# Designing an antibody against HU-beta

The target is the bacterial DNA-binding protein HU-beta: MTKTELVDNIAEKTGLTKKDSKQAVDAFLEVITDTLKSEATKDADERDKVQLIGFGSFEVRDRSARTGRNPQTGEELQIPARKVPAFKSGKGLKDAVNGDK

The starting antibody Fv, numbered sequentially along each chain: VH: EVQLQESGPSLVKPSQTLSLTCSVTGDSITNNYWSWIRKFPGNKLEYMGYILNSGNTYYHPSLKSRISITRDTSKNQHYLQLSSVTTEDTATYYCANLKLNYWGEGTLVTVSA VL: DIVLTQSPATLSVTPGDSVSLSCRASQSVDKYLHWYQQKSHESPRLLIKYASKSVSGIPSRFSGSGSGTDFTLSINSVETEDFGMYFCQQDFDRLRTFGGGTKLEIK

This is the structural model for those sequences.
Amino acid sequence: MTKTELVDNIAEKTGLTKKDSKQAVDAFLEVITDTLKSEATKDADERDKVQLIGFGSFEVRDRSARTGRNPQTGEELQIPARKVPAFKSGKGLKDAVNGDK
Amino acid sequence: EVQLQESGPSLVKPSQTLSLTCSVTGDSITNNYWSWIRKFPGNKLEYMGYILNSGNTYYHPSLKSRISITRDTSKNQHYLQLSSVTTEDTATYYCANLKLNYWGEGTLVTVSA
Amino acid sequence: DIVLTQSPATLSVTPGDSVSLSCRASQSVDKYLHWYQQKSHESPRLLIKYASKSVSGIPSRFSGSGSGTDFTLSINSVETEDFGMYFCQQDFDRLRTFGGGTKLEIK
């Protein structure tokens, strides 16, 4: 399912135009992106999530710095710490996927 | 299989109201939106309007004062009424569901004195 | 109203030619532009949806491109069964509109 098709389905469920539904979807994605960008500037224990009760949450996670090896040369590499966006599914979504809904 | 069939008069006099019925089989008309479209002589198509699952309707602005699209869910039918017709309303009239790509066969309506 | 302007009005070709049909919208319709074919005495047939998405049962020689205001339907190697009318249609805003059509005819 493409974003274009998702917007079409939302327009049908809501009775909104596809234009208004597209604006809503774009705004939804933008708000999540901006929130996670802001939370990424905080220490991990101070971060908030975008929490959609019964569906899931969007959060920022840390990946630790580590040592790896260059597969071409065998030399040691330093892989820097980084932050990653993540989605954690909630019970409602997990149950729906297993036919409980 | 979904089937759409237009029915109504093939000849209407000027100033009268054109009334057409779309009968739908194979799907409920409350599950999707349904449209009326007409083709003029000269191969021009006009999207006249549509009715949503909610029962809300939307009409082409040039027709807004003359058009009504209604439905009867118990008969699985939707209807077009176009008042105060002129010879310029002579066209082939289609009912359709464009999301699911269903079209009726079309019915030619001639407006003539 | 979003006005869809199709060009050319008539396109005369020989079977085997490859052709492109143009549809221009007066305002952006994003990707919510669809292409229909109508042959004499037939109801319109959906060829391409969402500007470029293929439709089951439609020959692969039909393809679409574009977004926003400028759209193209391409027919690679026209066959004799392809002659007829071609319409673009938008459903992005509340008022849904068709273009004026392009007639594809034998040269």
């Amino acid at each position: 399912m493409t974003k274009t098709e998702l917007v079409d389905n939302i327009a049908e469920k809501t009775g909104l135009t596809k234009k208004d539904s597209k604006q809503a979807v774009d705004a939804f994605l933008e708000v999540i992106t901006d929130t996670l960008k802001s939370e990424a500037t905080k220490d991990a224990d101070e971060r908030d999530k975008v929490q959609l009760i019964g569906f899931g949450s969007f959060e920022v996670r840390d990946r630790s710095a580590r040592t790896g090896r260059n597969p071409q040369t065998g030399e040691e590499l330093q892989i820097p710490a980084r932050k990653v966006p993540a989605f954690k599914s909630g019970k409602g979504l997990k149950d729906a996927v297993n036919g409980d809904k | 299989e979904v089937q759409l069939q237009e029915s109504g008069p093939s000849l209407v006099k000027p100033s009268q109201t054109l009334s057409l019925t779309c009968s739908v089989t194979g799907d409920s008309i409350t599950n999707n939106y349904w449209s009326w479209i007409r083709k003029f002589p000269g191969n021009k198509l006009e999207y006249m309007g549509y009715i949503l699952n909610s029962g809300n309707t939307y009409y082409h602005p040039s027709l807004k004062s003359r058009i009504s699209i209604t439905r009867d869910t118990s008969k699985n039918q939707h209807y077009l009424q176009l008042s105060s017709v002129t010879t310029e309303d002579t066209a082939t009239y289609y009912c359709a569901n464009l999301k699911l790509n269903y079209w009726g066969e079309g019915t030619l309506v001639t407006v003539s004195a | 109203d979003i006005v869809l302007t199709q060009s050319p009005a008539t396109l005369s070709v020989t079977p085997g030619d490859s052709v492109s049909l143009s549809c221009r919208a007066s305002q952006s319709v994003d990707k919510y532009l669809h292409w229909y074919q109508q042959k004499s005495h037939e109801s319109p047939r959906l060829l391409i949806k969402y500007a470029s998405k293929s439709v089951s049962g439609i020959p692969s020689r039909f393809s679409g491109s574009g977004s926003g205001t400028d759209f193209t339907l391409s027919i690679n190697s026209v066959e004799t069964e392809d002659f007829g009318m071609y319409f673009c249609q938008q459903d992005f805003d509340r008022l849904r509109t068709f273009g004026g059509g392009t007639k594809l005819e034998i040269k």

All structures here are modeled, and every verdict on binding is a prediction rather than a measurement.

## The light-chain loops facing the target's helices

What happens with light-chain D30->H/K31->V/Y32->R/Y50->H? The variant ranks lower than the parent sequence, the best design so far. In the parent, light-chain Y32 lies against target T4, V7 and K18, while light-chain Y50 hydrogen-bonds to target D8. Losing both tyrosines may be costly, but the variant's placement is too uncertain to show its contacts.

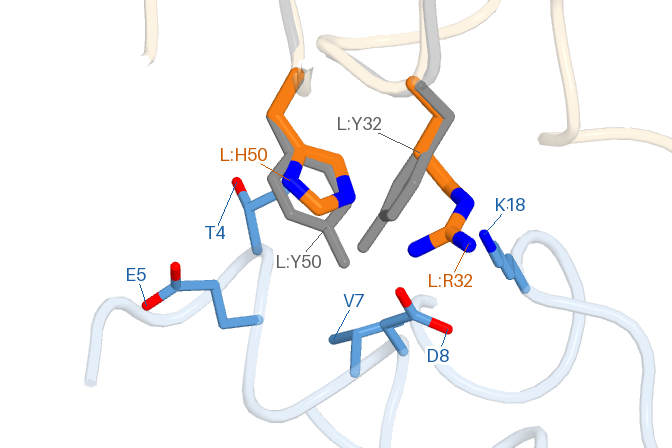
Light-chain Y32->R/Y50->H overlaid on the parent's pose, with old side chains gray, new ones orange, and target T4, E5, V7, D8 and K18 blue. Only one of the repeated predictions is pictured each time, with dashes for its possible hydrogen bonds; the description keeps to bonds found in a majority of the models.

How do heavy-chain Y58->M and light-chain D30->S/Y32->D fare? They are predicted to diminish binding, and no reliable pose emerges. Light-chain D30 had rested against target K22, and heavy-chain Y58 only grazed target G15. A short, charged aspartate at light-chain 32 seems a poor cover for the target's nonpolar V7.

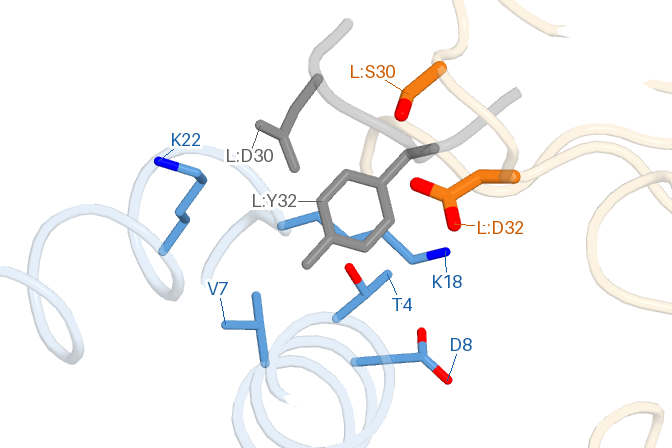
Light-chain D30->S/Y32->D near target T4, V7, D8, K18 and K22.

What of heavy-chain K99->R with light-chain Y32->V/F92->S/D93->N? This trial also ranks lower, with its pose unresolved. Arginine could in principle keep the salt bridge from heavy-chain 99 to target E12. The light chain, however, loses two rings, including F92, which lay along target K18, K19 and K22.

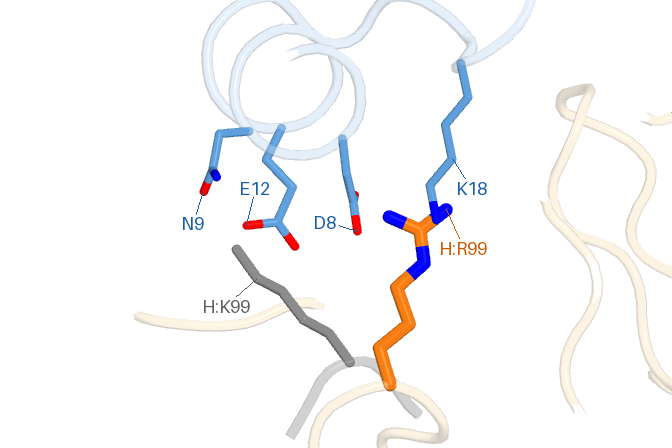
Heavy-chain K99->R overlaid on the parent's pose, near target D8, N9, E12 and K18.

Where does light-chain Y32->K/Y50->G/D91->T take us? It is predicted to destabilize the complex. Both tyrosines go, as does the acid that paired light-chain 91 with target K18, and a new lysine could repel that same K18. Without a dependable pose, these explanations remain inferences.

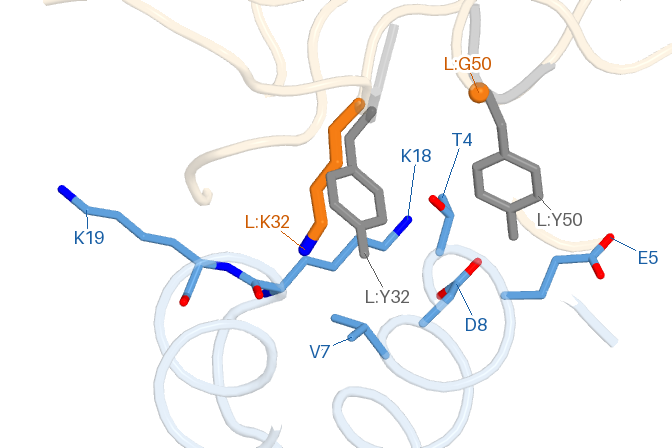
Light-chain Y32->K/Y50->G overlaid on the parent's pose, near target T4, E5, D8 and K18.

## The CDR3 loops and their neighbors

What does heavy-chain K99->R do alongside light-chain F92->W? The pair is predicted to be harmful. One substitution keeps the positive charge facing target E12, and the other keeps a ring beside the target's lysines. Yet the model cannot place the variant with confidence, and the old contacts do not explain why.

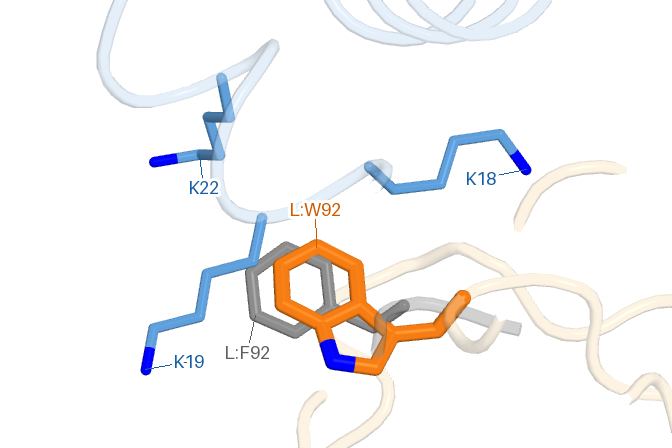
Light-chain F92->W beside target K18, K19 and K22.

How about heavy-chain L52->M/L98->K? It ranks lower, so the starting design remains the parent sequence. Heavy-chain L52 only brushed target G15, and heavy-chain L98 had no lasting partner. With little contact to lose and no trustworthy new pose, the cause is unclear.

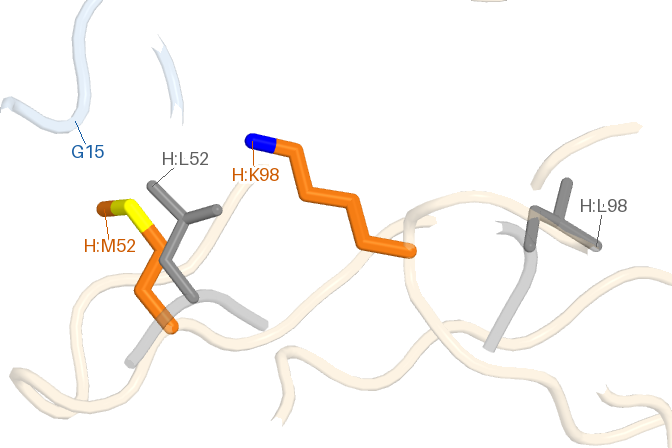
Heavy-chain L52->M/L98->K overlaid on the parent's pose, near target G15.

What follows from heavy-chain Y33->N/K99->R with light-chain Y32->F/F92->W? The set is predicted to boost binding, and it becomes the parent sequence. Heavy-chain R99 keeps the salt bridge to target E12, adds one to target D8 and hydrogen-bonds to target N9. Arginine's broad, charged tip is well suited to spanning such neighbors. Light-chain W92 adds a backbone hydrogen bond with target K18, while light-chain F32 loses its bond to the target T4 backbone but keeps a ring against that patch.

Heavy-chain N33, like the tyrosine before it, only skims target E12. Since the arginine and tryptophan ranked lower as a pair, the gain appears to depend on the combination.

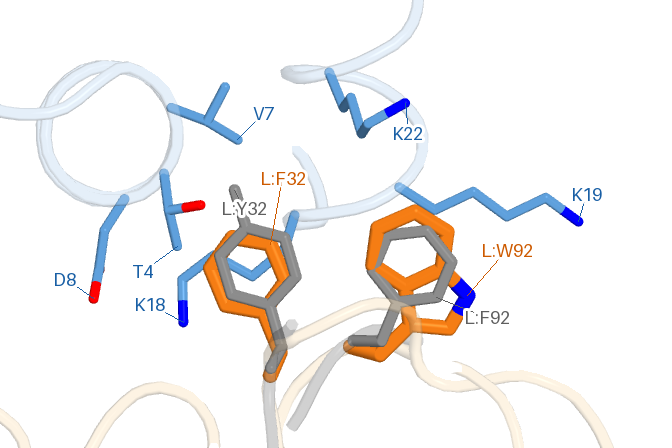
Light-chain Y32->F/F92->W with target T4, V7, D8, K18, K19 and K22.

## CDR-L2 and the heavy-chain side of the interface

What comes of heavy-chain N32->F and light-chain F32->L/Y50->M/K53->L? The variant ranks far lower and has no settled pose. Flexible aliphatic side chains replace the light-chain rings around target T4 and D8, and leucine cannot form the salt bridge that light-chain K53 made with target E5. Any of these changes could contribute.

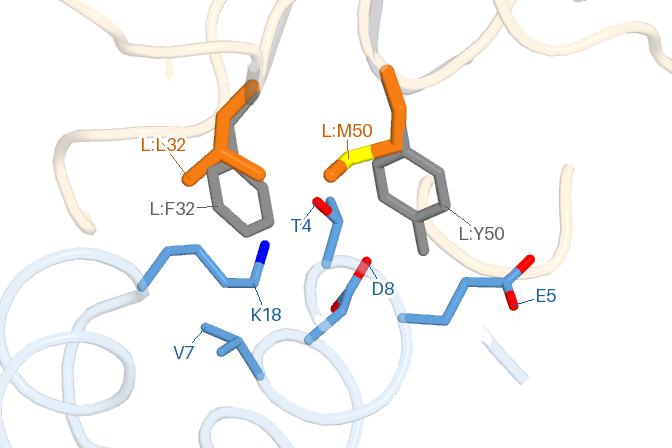
Light-chain F32->L/Y50->M overlaid on the parent's pose, near target T4, E5, V7, D8 and K18.

What if heavy-chain L98->K accompanies light-chain Y50->W? The two are predicted to be helpful, and both are carried forward. Heavy-chain 98, previously without a steady partner, now forms a salt bridge with target E12, and heavy-chain N33 gains a hydrogen bond to that residue's backbone. Light-chain W50 still covers target T4, E5 and D8, although the hydrogen bond to D8 disappears, as does the bridge from light-chain K53 to target E5. The new charge pair plausibly helps offset those losses, but neither substitution is tested alone.

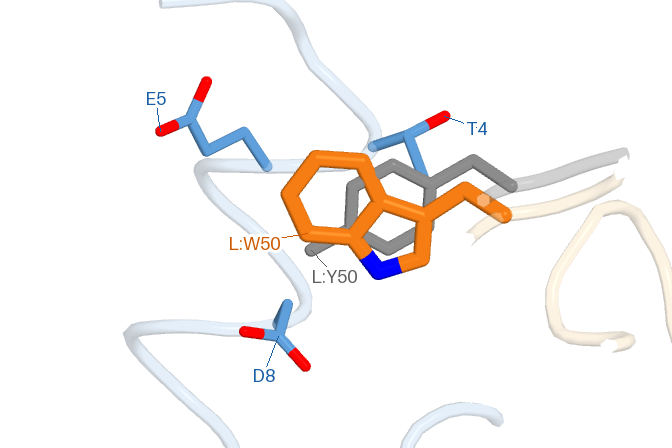
Light-chain Y50->W against target T4, E5 and D8.

How do heavy-chain L52->M and light-chain K31->L/L95->P compare? They rank higher and give the next parent sequence. Their own contacts hardly change: heavy-chain 52 still leans on target G15, light-chain 31 grazes target T4, and light-chain 95 has no steady partner.

The differences lie elsewhere. Heavy-chain Y50 hydrogen-bonds to the target G15 backbone, light-chain D30 pairs with target K22, and light-chain W92 firms up its backbone bond with target K18. Light-chain D91 also no longer crowds the like-charged target D8. The substitutions may act indirectly, by adjusting how the loops sit.

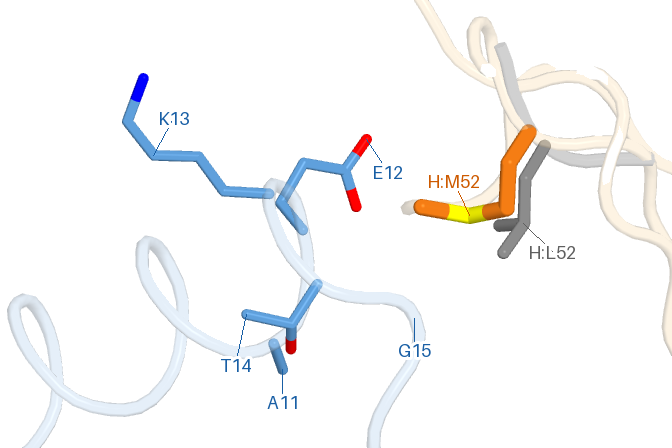
Heavy-chain L52->M beside target A11, E12, K13, T14 and G15.

What is the effect of heavy-chain Y50->P/R99->K with light-chain W92->E/R94->H? Predicted binding diminishes sharply. Heavy-chain 50 and light-chain 94 both lose their hydrogen bonds to the target G15 backbone, and heavy-chain K99 no longer reaches target D8 or N9. Light-chain E92 keeps the backbone bonds but gives up side-chain packing against target K18 and K22. Opposite charge may be a poor replacement for a broad ring lying along the lysines' hydrocarbon stems.

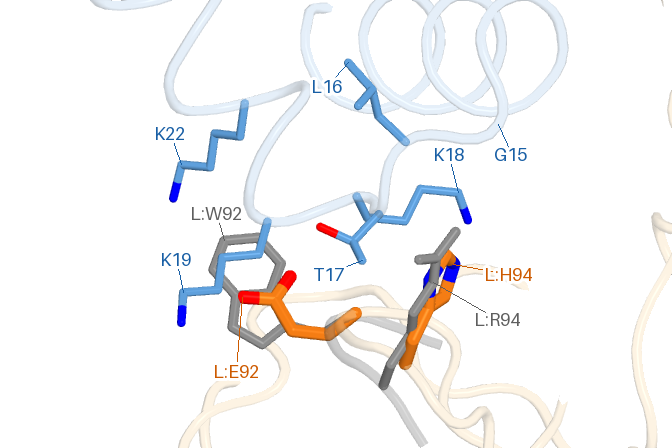
Light-chain W92->E/R94->H near target G15, T17, K18, K19 and K22.

Where do heavy-chain N53->T and light-chain W50->D/S54->L land? They rank about level with the parent sequence, which stays in place. Heavy-chain 53 and light-chain 54 have no steady target contact before or after. Light-chain D50 still touches target T4 but loses target E5 and D8. An acid near these acids might seem costly, yet the result suggests that this design can do without a ring there.

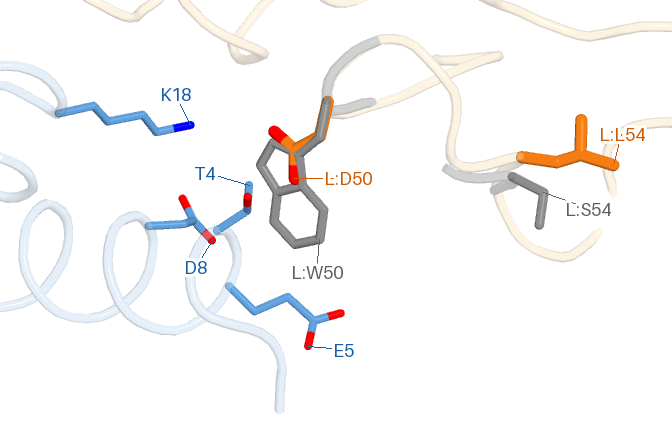
Light-chain W50->D/S54->L near target T4, E5, D8 and K18.

## The surface around target K18 and K19

What does light-chain D91->E/D93->G bring? It is predicted to be harmful. Light-chain E91 keeps the salt bridge with target K18, but its longer side chain comes close to target D8, another negative charge. Glycine at light-chain 93 removes a salt bridge with target K19, and light-chain W92 loses its backbone bond with target K18. Both repulsion and lost attraction may matter.

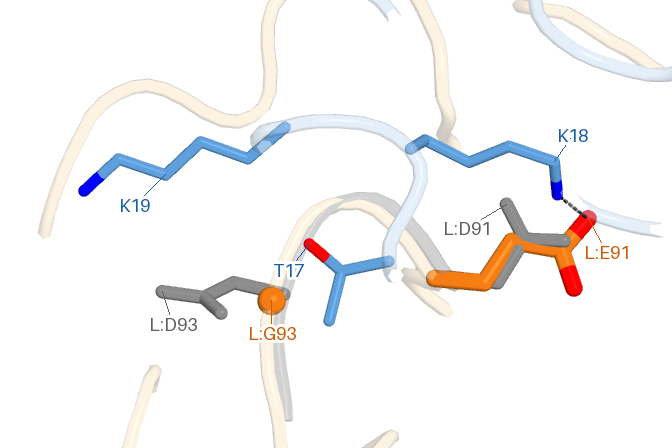
Light-chain D91->E/D93->G beside target T17, K18 and K19.

And heavy-chain K98->L with light-chain F32->I/R94->N? This variant ranks much lower. Heavy-chain 98 loses its bridge to target E12, and light-chain N94 lacks the arginine's bond to the target G15 backbone. Light-chain I32 touches target K18 but no longer T4 or V7, probably because it lacks the ring's reach. Three parts of the interface thin out together, so no one substitution takes the blame.

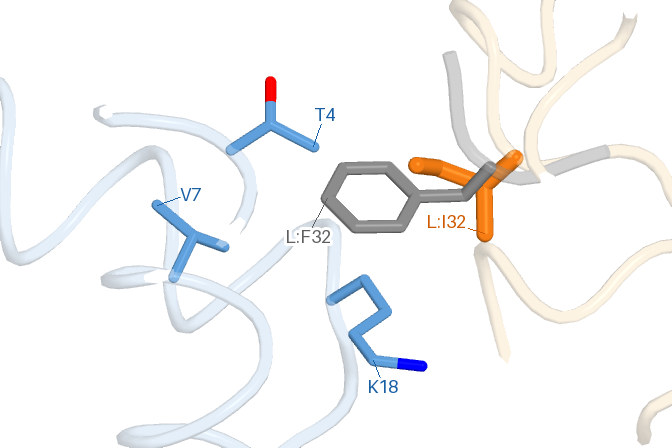
Light-chain F32->I with target T4, V7 and K18.

What about light-chain D91->K/W92->P? The pair is predicted to destabilize the complex severely, and the pose becomes uncertain. Lysine puts a positive charge where aspartate paired with target K18. Proline removes the ring that lay along the target's lysines, and it has no backbone NH to donate to a hydrogen bond. Either is a plausible cause.

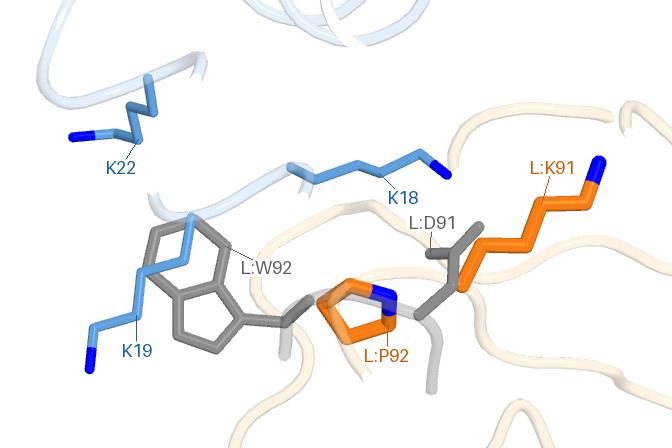
Light-chain D91->K/W92->P near target K18, K19 and K22.

How does heavy-chain K98->T fare with light-chain F32->Y/W50->Y/W92->D? It ranks far below the parent sequence, and the antibody shifts on the target. Heavy-chain T98 trades the bridge to target E12 for contacts with target T14 and G15, and heavy-chain N33 also lets go of E12. Light-chain 32 and 50 both leave target T4. Light-chain D92 gains a salt bridge with target K19 but loses the tryptophan's packing. The new polar contacts apparently cannot repay what is lost.

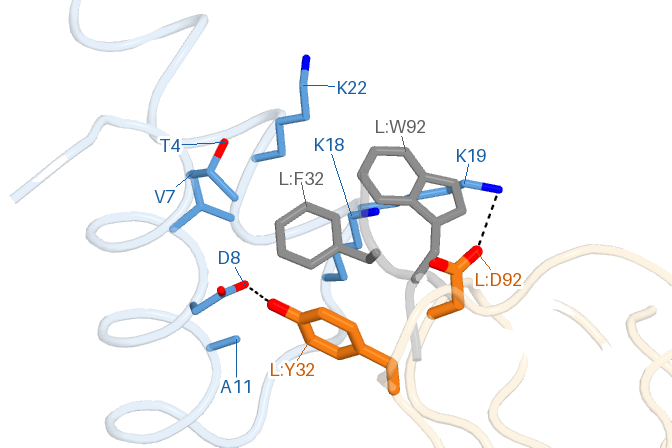
Light-chain F32->Y/W92->D with target T4, D8, A11, K18, K19 and K22.

What happens with heavy-chain Y50->F and light-chain F32->Y? They are predicted to be harmless, with no clear gain, and the parent sequence is kept. Heavy-chain 50 loses its hydroxyl and its bond to the target G15 backbone. Light-chain 32 gains a hydroxyl and a bond to the target T4 backbone, while keeping its packing. The effects may cancel, or each may be small.

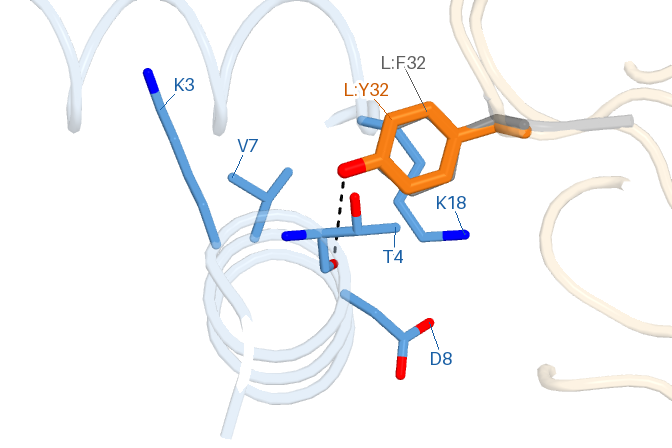
Light-chain F32->Y beside target K3, T4, V7, D8 and K18.

## What HU-beta wants from a binder

The best design carries heavy-chain Y33->N/L52->M/L98->K/K99->R and light-chain K31->L/Y32->F/Y50->W/F92->W/L95->P. It ranks far higher than the start, although its predicted interface is only moderately confident.

Its sequence is: VH: EVQLQESGPSLVKPSQTLSLTCSVTGDSITNNNWSWIRKFPGNKLEYMGYIMNSGNTYYHPSLKSRISITRDTSKNQHYLQLSSVTTEDTATYYCANKRLNYWGEGTLVTVSA VL: DIVLTQSPATLSVTPGDSVSLSCRASQSVDLFLHWYQQKSHESPRLLIKWASKSVSGIPSRFSGSGSGTDFTLSINSVETEDFGMYFCQQDWDRPRTFGGGTKLEIK

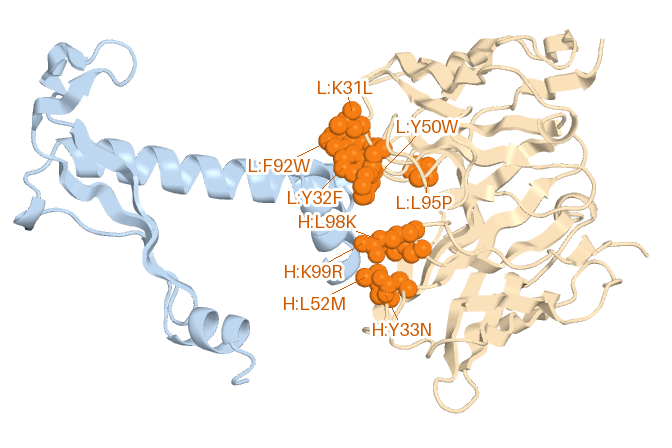
The final complex, with the target pale blue, the binder pale orange, and side chains that differ from the start as orange spheres.

The predictions favor matching the target's two charged regions. Heavy-chain K98 and R99 supply positive charge to target E12 and D8, with heavy-chain N33 adding hydrogen bonds to E12. Light-chain aspartates at 91, 93 and 30 meet target K18, K19 and K22, respectively.

They also favor aromatic rings at two light-chain positions: phenylalanine or tyrosine at 32, over target T4, V7 and K18, and tryptophan at 92, along the target's lysines. At the target's G15 loop, light-chain R94 and heavy-chain Y50 offer hydrogen bonds to the backbone, though the tyrosine's hydroxyl may be dispensable. Light-chain 50 also appears tolerant in the final design.

The predictions disfavor variants with a nonaromatic residue at light-chain 32 or 92, a longer acid or a positive charge at light-chain 91, or the loss of heavy-chain K98 once it is in place. Every trial combines substitutions, and several that rank lower in one setting belong to the best design, so these preferences are best judged in the context of the surrounding loops.